The target is a eukaryotic acylphosphatase, a small enzyme that hydrolyzes acyl phosphates. Its site lies along helices and adjoining loops and mixes hydrophobic, histidine and charged side chains. The binder is an antibody Fv.

Target sequence: METGGGDCVSRGAGQDLVAVVFEVHGRVQGVFFRVHTQEHAQHLGLTGWVQNMPGGTVKGEAEGPSAQVEKMLHWLRHVGSPQSRIDQLDILEKKSIAQRNYSSFEIIRKKRA

Starting design: VH: QVQLVQSGAEVKKPGSSVKVSCKASGGSLKHLAVSWVRQAPGQGLEWMGWIRPVFGLTNYAQKFQGRVIITADESSNTAYMELNSLKSEDTAVYYCAKKIYGKPTGGDDDDYKIDVIWGQGTMVTVSS VL: DIVLTQTPLSLPVSLGDQASISCRSSQSLLDNDDENQLHWYLQKPGQSPKLLIYKASNRASGVPDRFSGSGSGTDFTLKISRVEAEDLGVYFCSQTLPGSPITFGAGTKLELK

This is the structural model for those sequences.
């Protein structure tokens, strides 16, 4: 059973917020990678987005407490969805932020014309 | 297909603890949350909590906070729910459950079906 | 916690009848992706619950098309166009809105007259 718990953002004093833009290479499209990414991020209390890219990678952004973002990066590097094969995780940008830019963690879907 | 098999029925005395196991086959637990839900005789369903086995990340319903411990062992592909300080009102069938994704309906993973796999249930009876 | 109120609590039918069950939520179940996080389960006597409808209107795999779900926000309906013997049991709605504990309705017992 999938739950909605763990979608809490920013808590407590002294929290170090970071934002990371990432790109995952491997067999990561057509294997439910984005829905698993969203669920894991929601359970970690992260906000951001994830998207399938032309050329077969998955790109996204995760915002939240540094410790939780590092757990997300570990998941993206080593775990993924059941049918995925993760060949590489690129960290395209990592920065401290004063506040979040996103209110939830969303899957970005391109409509076909 | 993914299956969840739970440990057998238990009879317990008030004040004791119970630990129910939920072993997965046909798929690894590490990729998704596993929830625990109970059902007292003749009653509805009550969510107790979930675990994401990666990092042991848990979320417990407020009613059970402080009495429930949900764990997972990745090497045995098994989740556990331990309920402490048992009372007669804890008599129930305890279920584990896990969401799975079916094959895409549109040719990619943007259009898919969901199912939820439940264990067979474990009856826990708490009586003097 | 989000309260789900099902009506009726008992629904006597004859085989072949249409059946209609209501679930009302104490708050909107639309998430930030505009998806209704309301699901329907059937529990037959002596069995575990089985998912019928997810996200208000989507049939789970293997569920006959005589089952349909509708509604949005706070008001949801499950319909069975022609009740068969294997449809008897207790129907539950459940919600998984992110950020809230999972809750269930009290159930509707579908039973023969």
């Amino acid at each position: 059973m999938e739950t909605g718990g763990g979608d809490c953002v920013s808590r407590g004093a002294g929290q170090d917020l970071v934002a990371v833009v990432f790109e995952v290479h491997g067999r990561v499209q057509g294997v439910f990678f984005r829905v698993h990414t969203q669920e894991h991020a929601q359970h970690l209390g992260l906000t951001g987005w994830v998207q399938n890219m032309p050329g077969g990678t998955v790109k996204g952004e995760a915002e939240g407490p540094s410790a939780q973002v590092e757990k997300m990066l570990h998941w993206l590097r080593h775990v993924g969805s059941p049918q995925s094969r993760i060949d590489q995780l690129d960290i395209l940008e990592k920065k401290s932020i004063a506040q979040r830019n996103y209110s939830s963690f969303e899957i970005i879907r391109k409509k076909r014309a | 297909q993914v299956q969840l098999v739970q440990s057998g029925a238990e009879v317990k005395k008030p004040g004791s603890s119970v630990k129910v196991s939920c072993k997965a086959s046909g798929g690894s637990l590490k990729h998704l949350a596993v929830s625990w839900v109970r059902q007292a005789p003749g009653q509805g369903l009550e969510w107790m909590g979930w675990i994401r086995p990666v990092f042991g990340l848990t979320n417990y319903a407020q009613k059970f906070q402080g009495r429930v411990i949900i764990t997972a062992d990745e090497s045995s592909n098994t989740a556990y729910m331990e309920l402490n300080s048992l009372k007669s009102e804890d008599t129930a069938v305890y279920y584990c459950a896990k969401k799975i994704y079916g094959k895409p309906t549109g040719g990619d993973d943007d259009d898919y079906k969901i199912d939820v796999i439940w264990g067979q249930g474990t009856m826990v009876t708490v009586s003097s | 916690d989000i309260v789900l109120t099902q009506t009726p609590l008992s629904l006597p039918v004859s085989l072949g009848d249409q059946a209609s069950i209501s679930c009302r939520s104490s708050q909107s179940l639309l998430d930030n992706d505009d998806e209704n996080q309301l699901h329907w389960y059937l529990q037959k006597p002596g069995q575990s619950p089985k998912l019928l409808i997810y996200k208000a209107s989507n049939r789970a795999s293997g569920v006959p098309d005589r089952f349909s779900g509708s509604g949005s926000g706070t008001d949801f309906t499950l319909k069975i166009s022609r009740v068969e013997a294997e449809d008897l049991g207790v129907y539950f709605c459940s919600q998984t809105l992110p950020g809230s504990p999972i809750t269930f309705g009290a159930g509707t017992k579908l039973e023969l007259k």

Binder residues are labeled VH or VL and numbered sequentially along each chain, not by an antibody scheme; unlabeled residues belong to the target. Nothing was measured in a lab: every structure and every outcome was computed. The starting design served as the first running best.

## Variant 1: VH 52, 59 and 97

This variant combined VH Arg52Pro + VH Asn59His + VH Ala97Leu. In CDR-H2, VH Arg52 formed a salt bridge with Glu39 and both hydrogen-bonded to and packed against His40 and His43. VH Asn59 only grazed Gly6, and VH Ala97 made no lasting contact.

The set was predicted to be harmless but no gain, and was not kept. VH Pro52 touched only His43, which VH His59 also packed against and hydrogen-bonded to. VH Leu97 stayed off the target, and VH Leu32 lost His36. Either the arginine's polar contacts were worth little, or gains and losses canceled.

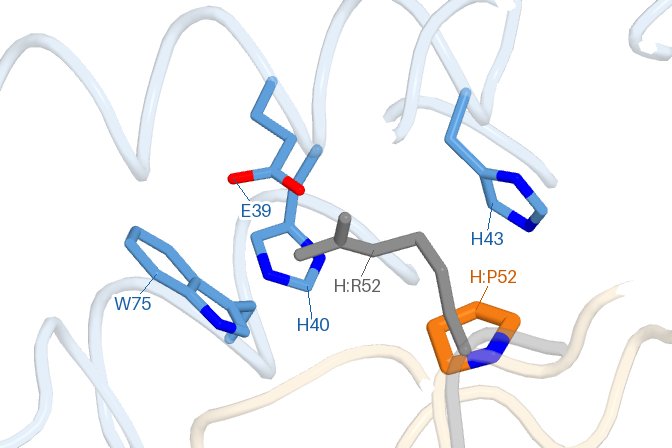
VH Arg52Pro with Glu39, His40, His43 and Trp75; in close-ups the old side chain is gray, the new one orange and the target's residues blue. Each close-up shows one of several predicted models, with close polar atoms joined by dashes; the description keeps to bonds found in a majority of the models.

## Variant 2: VH 110 and 116, VL 33

Next came VH Asp110Glu + VH Val116Leu + VL Asp33His. VH Asp110, in CDR-H3, formed salt bridges with Arg34 and Arg109, while VH Val116 had no regular partner. VL Asp33, in CDR-L1, hydrogen-bonded to Gln38 and sat near the like-charged Glu106.

The predicted effect was negative, so the running best stood. VH Glu110 packed against the same arginines and kept the Arg34 salt bridge, but traded the one with Arg109 for a hydrogen bond from its own backbone. VL His33 left Gln38 for Gln42 and Ser104, and VH Leu116 remained out of contact. VH Arg52 also lost His40, and VL Asn32 lost Ser104. This variant alone could not assign the cost.

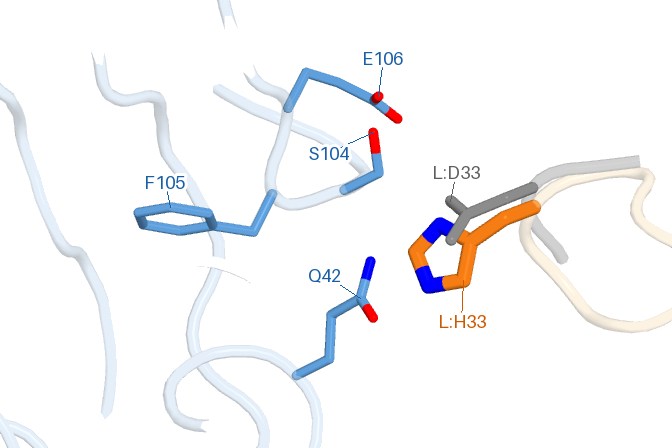
VL Asp33His with Gln42, Ser104, Phe105 and Glu106, the old binder overlaid on the new pose.

## Variant 3: VH 31

VH His31Glu changed a CDR-H1 residue that rested on Val79, Ser81 and Pro82 and hydrogen-bonded to the Gly80 backbone.

It was predicted to be very harmful and was dropped. No reliable pose emerged, so there were no new contacts to read. Plausibly, a carboxylate is costly to bury beside nonpolar side chains and backbone carbonyls, to which it cannot donate a hydrogen bond.

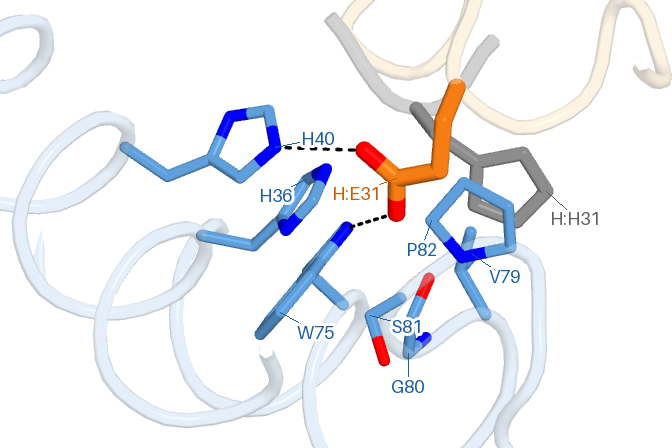
VH His31Glu with His36, His40, Trp75 and the stretch from Val79 to Pro82.

## Variant 4: VH 52

VH Arg52Ile replaced the arginine that engaged Glu39, His40 and His43 with a branched hydrocarbon.

This mutation was predicted to be helpful and gave a new running best. VH Ile52 simply packed on His43. Burying a long, flexible, charged side chain costs hydration and freedom of movement, and the arginine's polar bonds may not have repaid that cost.

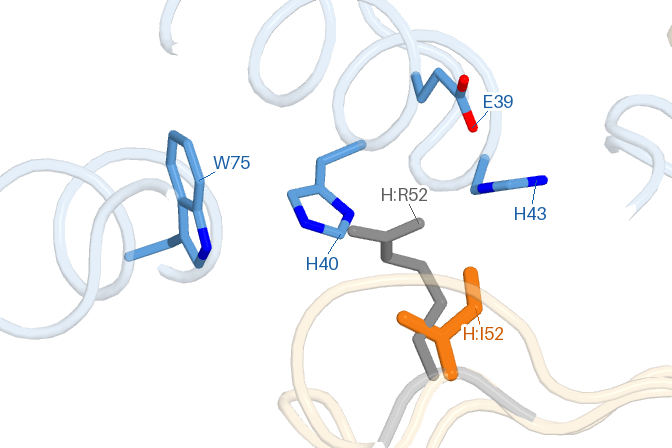
VH Arg52Ile with Glu39, His40, His43 and Trp75.

## Variant 5: VH 103

VH Lys103Tyr altered a CDR-H3 position that had no persistent contact with the target.

The predicted effect was positive, and the tyrosine was carried forward. It packed on Phe32 and hydrogen-bonded to the Gly30 backbone. Tyrosine probably suited this loop because it offers a ring for the phenylalanine and a hydroxyl for the exposed main chain.

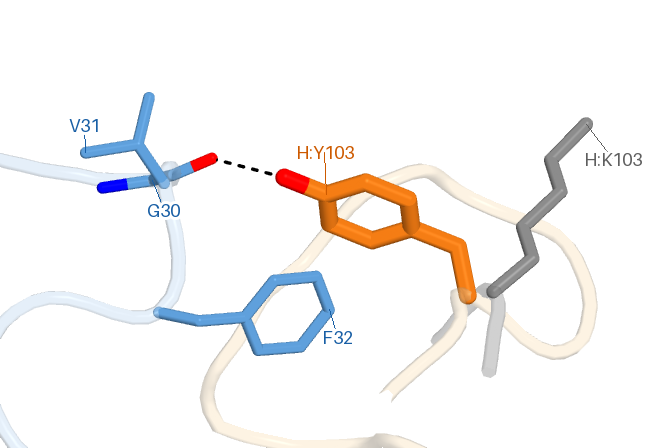
VH Lys103Tyr with Gly30, Val31 and Phe32.

## Variant 6: VL 33

VL Asp33Gln removed the charge from the residue that hydrogen-bonded to Gln38 and lay close to Glu106.

The predicted effect was neutral, and the aspartate stayed. VL Gln33 preserved the Gln38 bond and packed on Glu106, while VL Asn32 lost Ser104. The apparent repulsion may have been mild, or its relief offset by the lost contact.

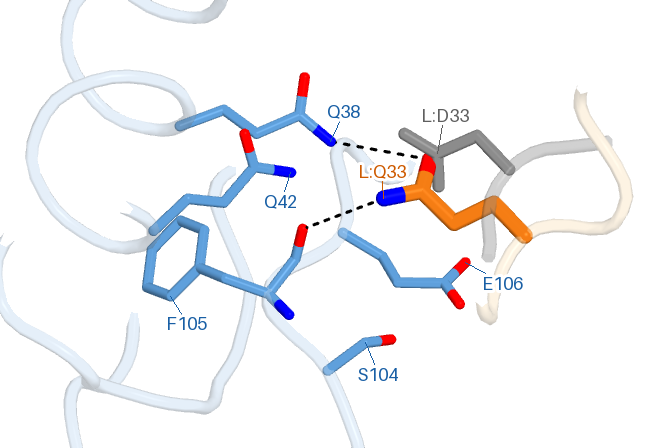
VL Asp33Gln with Gln38, Gln42, Ser104, Phe105 and Glu106.

## Variant 7: VH 31, VL 32 and 99

Here the mutations were VH His31Asn + VL Asn32Ser + VL Gly99Asn. By now VH His31 packed on Pro82, hydrogen-bonded to the Gly80 backbone and used its own backbone to bond to His40. VL Asn32 leaned on Ser104, and VL Gly99 had no steady partner.

Together they were predicted to be helpful, and all entered the running best. The pose shifted, with VH Asn31 packing on His36 and hydrogen-bonding to His40, Trp75 and the Gly80 backbone. VL Ser32 merely brushed Ser104, and VL Asn99 made no lasting contact. The new bonds of VH Asn31, whose amide can both donate and accept, were a plausible source of the gain, but that mutation was not tested alone.

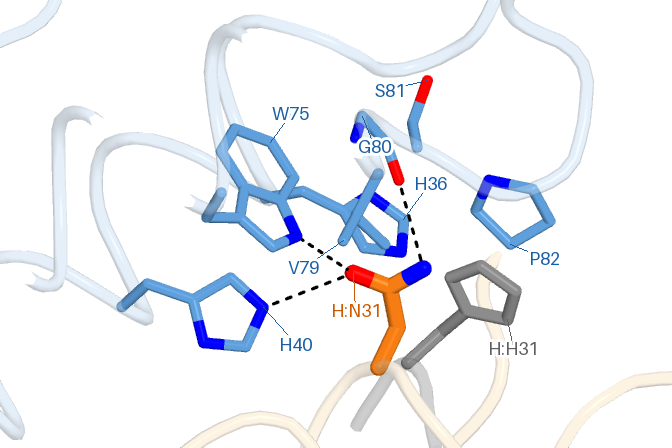
VH His31Asn with His36, His40, Trp75 and Val79 through Pro82.

## Variant 8: VH 52

VH Ile52Leu exchanged the residue packing on His43 for its isomer.

Leucine was predicted to be harmful and was discarded. It touched His40 as well as His43, so extra contact did not mean a better design. Leucine branches farther from the backbone and may have crowded His40.

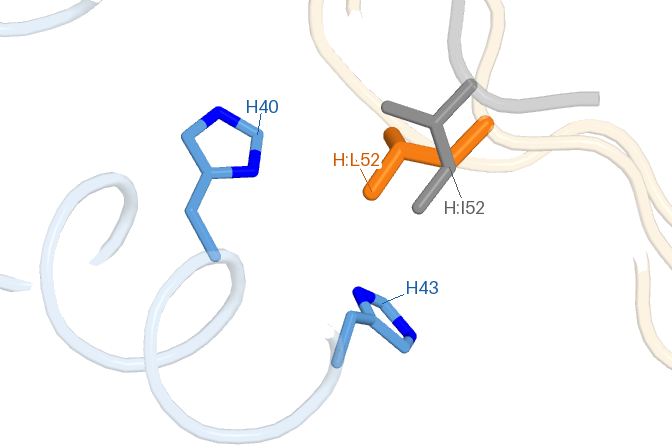
VH Ile52Leu with His40 and His43.

## Variant 9: VH 109 and 112, VL 94

This variant carried VH Asp109Tyr + VH Tyr112Ile + VL Ser94Val. VH Asp109 packed on Gly30 and Phe32, hydrogen-bonded to the backbone of Val31 and Phe32, and formed a salt bridge with Arg34. VH Tyr112 lay against Phe32 and Val35, while VL Ser94 had no regular contact.

The predicted effect was strongly negative, and none was kept. The complex could not be placed with confidence. Losing a carboxylate suited to backbone NH groups and an arginine could explain this, as could losing the ring beside Phe32; the causes could not be separated.

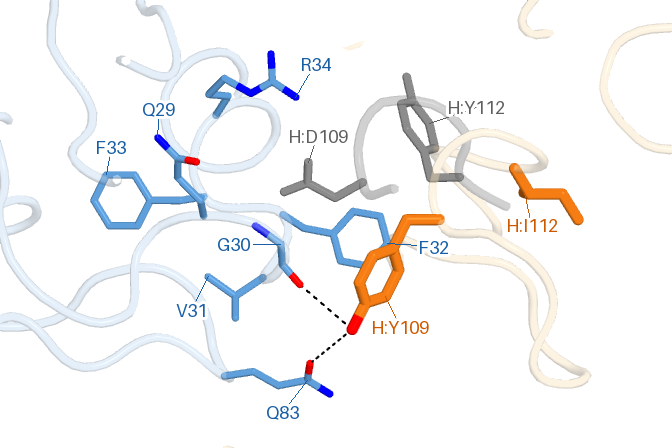
VH Asp109Tyr + VH Tyr112Ile with the target segment from Gln29 to Arg34, and Gln83.

## Variant 10: VH 52

VH Ile52His put a polar ring where isoleucine packed against His43.

The swap was predicted to be highly harmful, leaving isoleucine in place. VH His52 packed on and hydrogen-bonded to His40 and His43, but VH Leu57 lost His43. Arginine, leucine and histidine all reached His40 and all fared worse than isoleucine, suggesting that this position favors a compact side chain that stops at His43.

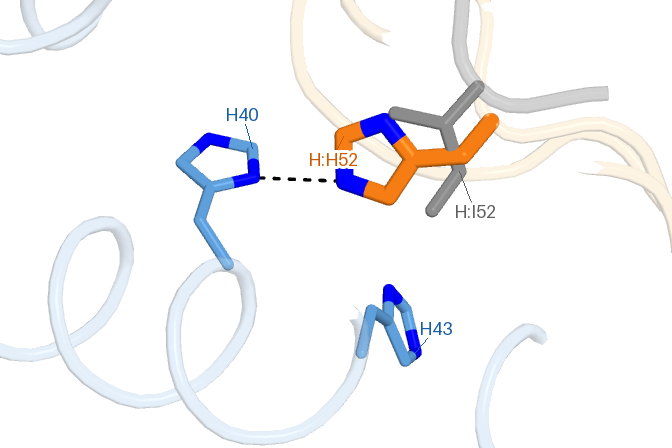
VH Ile52His with His40 and His43.

## Variant 11: VL 98

VL Pro98Ile changed a CDR-L3 residue with no sustained target contact.

Its predicted effect was positive, making this the running best. The pose shifted and VL Ile98 packed on Gln42 and His43. The gain may have come from covering more of that helix, from freeing the loop of proline's constraint, or both.

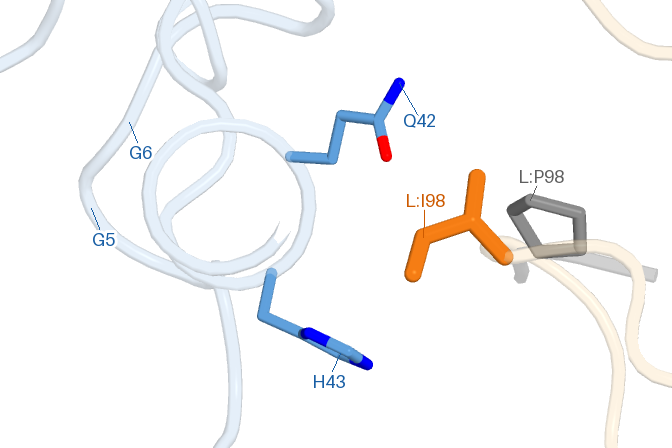
VL Pro98Ile with Gly5, Gly6, Gln42 and His43.

## Variant 12: VH 109

VH Asp109Glu lengthened the acid that hydrogen-bonded to the backbone of Gly30, Val31 and Phe32, packed on Gly30 and Phe32, and paired with Arg34.

The extra carbon was predicted to be harmless, though no improvement, and aspartate was retained. VH Glu109 held on to Gly30 and the Arg34 salt bridge, gave up Val31 and Phe32, and gained packing on Arg34 and a hydrogen bond to Asn52. The charge seemed to matter more than the exact bonding pattern.

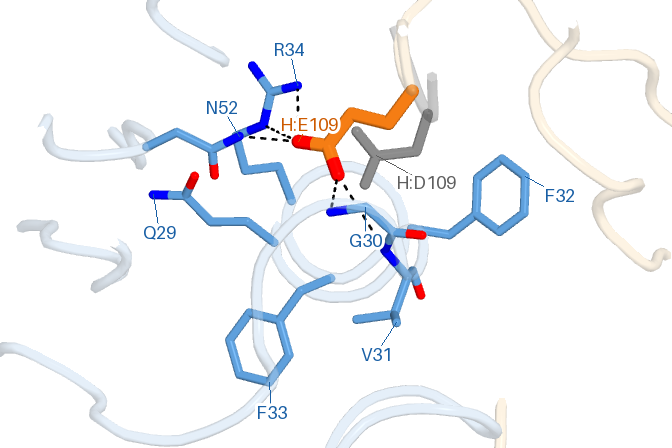
VH Asp109Glu with Gln29 through Arg34, and Asn52.

## Variant 13: VH 31

VH Asn31Gln extended the amide that packed on His36 and hydrogen-bonded to His40, Trp75 and the Gly80 backbone.

This was predicted to be very harmful and was rejected. VH Gln31 still bonded to Trp75 and Gly80 and now touched Pro82, but lost His36 and His40. The longer side chain probably could not fit the same arrangement of partners.

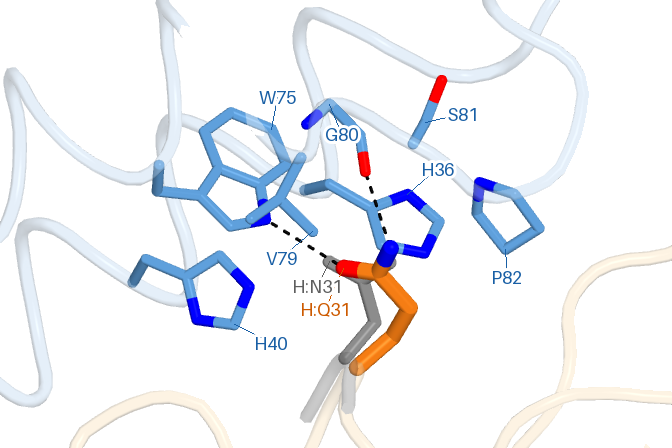
VH Asn31Gln with His36, His40, Trp75, Gly80 and Pro82.

## Variant 14: VH 31

VH Asn31Ile put a similarly sized hydrocarbon in place of the asparagine engaging His36, His40, Trp75 and Gly80.

A large negative effect was predicted, so asparagine remained. In a shifted pose, VH Ile31 packed on Val79 and Pro82, and its only hydrogen bond ran from its backbone to His40. Taken with glutamate and glutamine, this suggested that the position needs both a short reach and neutral hydrogen-bonding groups.

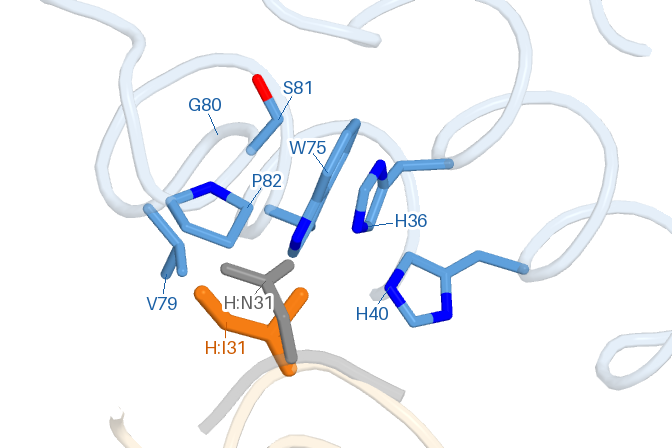
VH Asn31Ile with His36, His40, Trp75, Val79, Gly80 and Pro82.

## Variant 15: VH 32, 54 and 101

VH Leu32Met + VH Val54Tyr + VH Tyr101Ile touched each heavy-chain CDR. VH Leu32 packed on His36 and Glu39, and VH Val54 on Trp75 and Val79. VH Tyr101 covered Phe32, Val35 and His36 and hydrogen-bonded to Glu39.

The combination was predicted to be severely harmful and went no further. The pose moved: VH Met32 lost His36, and VH Ile101 lost Phe32 and Glu39, although VH Tyr54 kept its packing and added a hydrogen bond to His74. VH Asn31 lost His36 and Gly80 while its backbone gained a bond to His40, and VH Tyr103 lost its bond to Gly30. The disruption likely spread across the interface, with no single mutation clearly responsible.

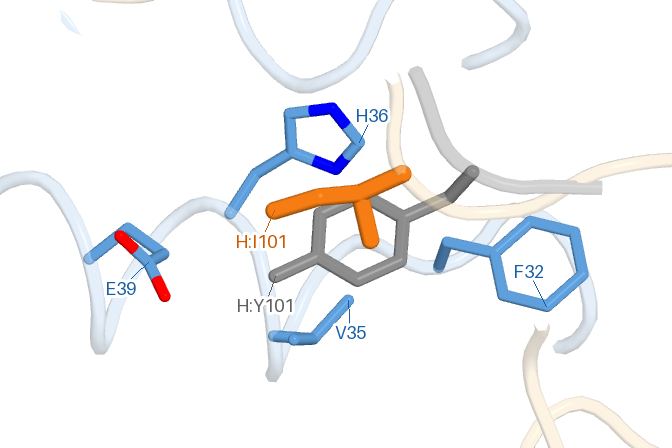
VH Tyr101Ile with Phe32, Val35, His36 and Glu39.

## Variant 16: VH 55

VH Phe55Tyr added a hydroxyl to the CDR-H2 ring nestled among His40, Leu44, Lys71 and Trp75.

The predicted effect was negative, and phenylalanine stayed. VH Tyr55 kept that packing and hydrogen-bonded to His40. VH Lys30 and VH Asn31 picked up contacts, but VH Val54 lost Val79 and VH Leu57 lost His43. Accommodating the hydroxyl may have nudged CDR-H2 out of its best fit.

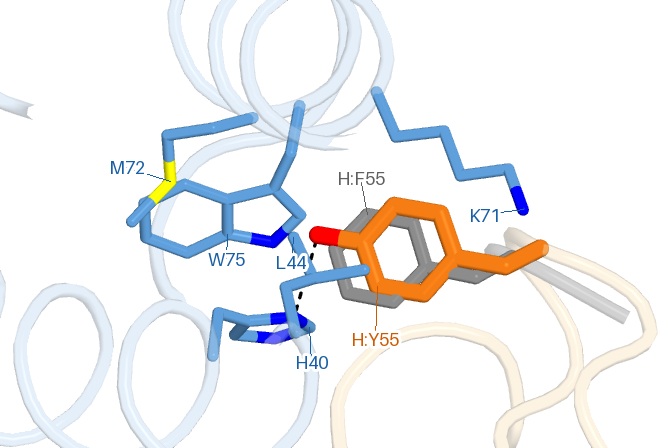
VH Phe55Tyr with His40, Leu44, Lys71, Met72 and Trp75.

## Variant 17: VH 110

VH Asp110Glu, now on its own, lengthened the acid that formed salt bridges with Arg34 and Arg109.

It was predicted to be harmless, with no benefit, and was not adopted. VH Glu110 packed on those arginines but formed a salt bridge only with Arg34. This hinted that the loss in variant 2 came from the other mutations or their combination, although the surrounding design had since changed.

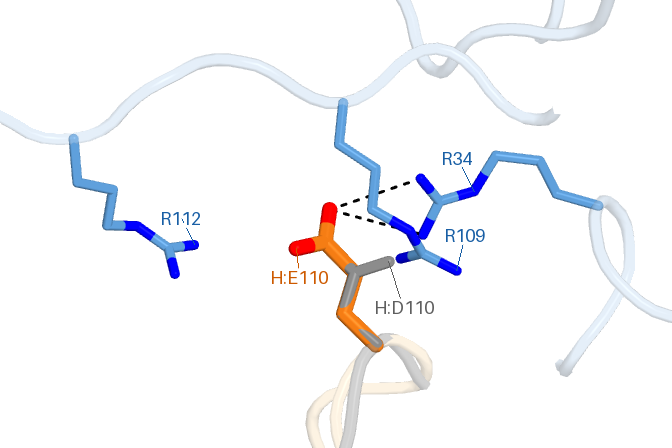
VH Asp110Glu with Arg34, Arg109 and Arg112.

## What the target wants

The best design overall was variant 11, carrying VH His31Asn + VH Arg52Ile + VH Lys103Tyr + VL Asn32Ser + VL Pro98Ile + VL Gly99Asn. It was predicted to be far better than the start, with a confidently modeled interface.

Final design: VH: QVQLVQSGAEVKKPGSSVKVSCKASGGSLKNLAVSWVRQAPGQGLEWMGWIIPVFGLTNYAQKFQGRVIITADESSNTAYMELNSLKSEDTAVYYCAKKIYGYPTGGDDDDYKIDVIWGQGTMVTVSS VL: DIVLTQTPLSLPVSLGDQASISCRSSQSLLDSDDENQLHWYLQKPGQSPKLLIYKASNRASGVPDRFSGSGSGTDFTLKISRVEAEDLGVYFCSQTLINSPITFGAGTKLELK

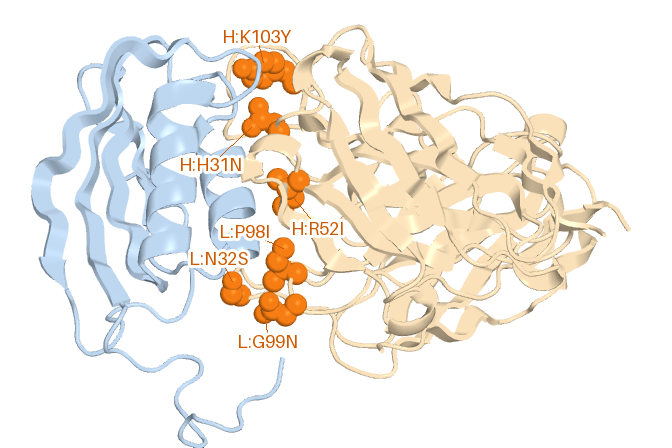
The whole final complex, with the target pale blue, the binder pale orange and side chains that differ from the start as orange spheres.

Along the helices, the predictions favored closely fitted nonpolar side chains: isoleucine at VH 52 and VL 98 against His43, alongside VH Trp50 and VH Leu57, and phenylalanine at VH 55 between His40, Leu44, Lys71 and Trp75. At VH 31 they favored asparagine, a short neutral amide reaching His40, Trp75 and Gly80.

Around Phe32 they favored tyrosine at VH 103, joining those at VH 101 and VH 112, which were only replaced alongside other mutations. Acids at VH 109 and VH 110 met Arg34, and either position tolerated glutamate. VL 33 accepted aspartate or glutamine facing Gln38.

The predictions argued against glutamate, glutamine or isoleucine at VH 31, side chains that reach His40 from VH 52, a hydroxyl at VH 55, and combinations that strip the tyrosines and acid from around Phe32. Above all, they favored side chains that fit their place over those that merely added a hydrogen bond.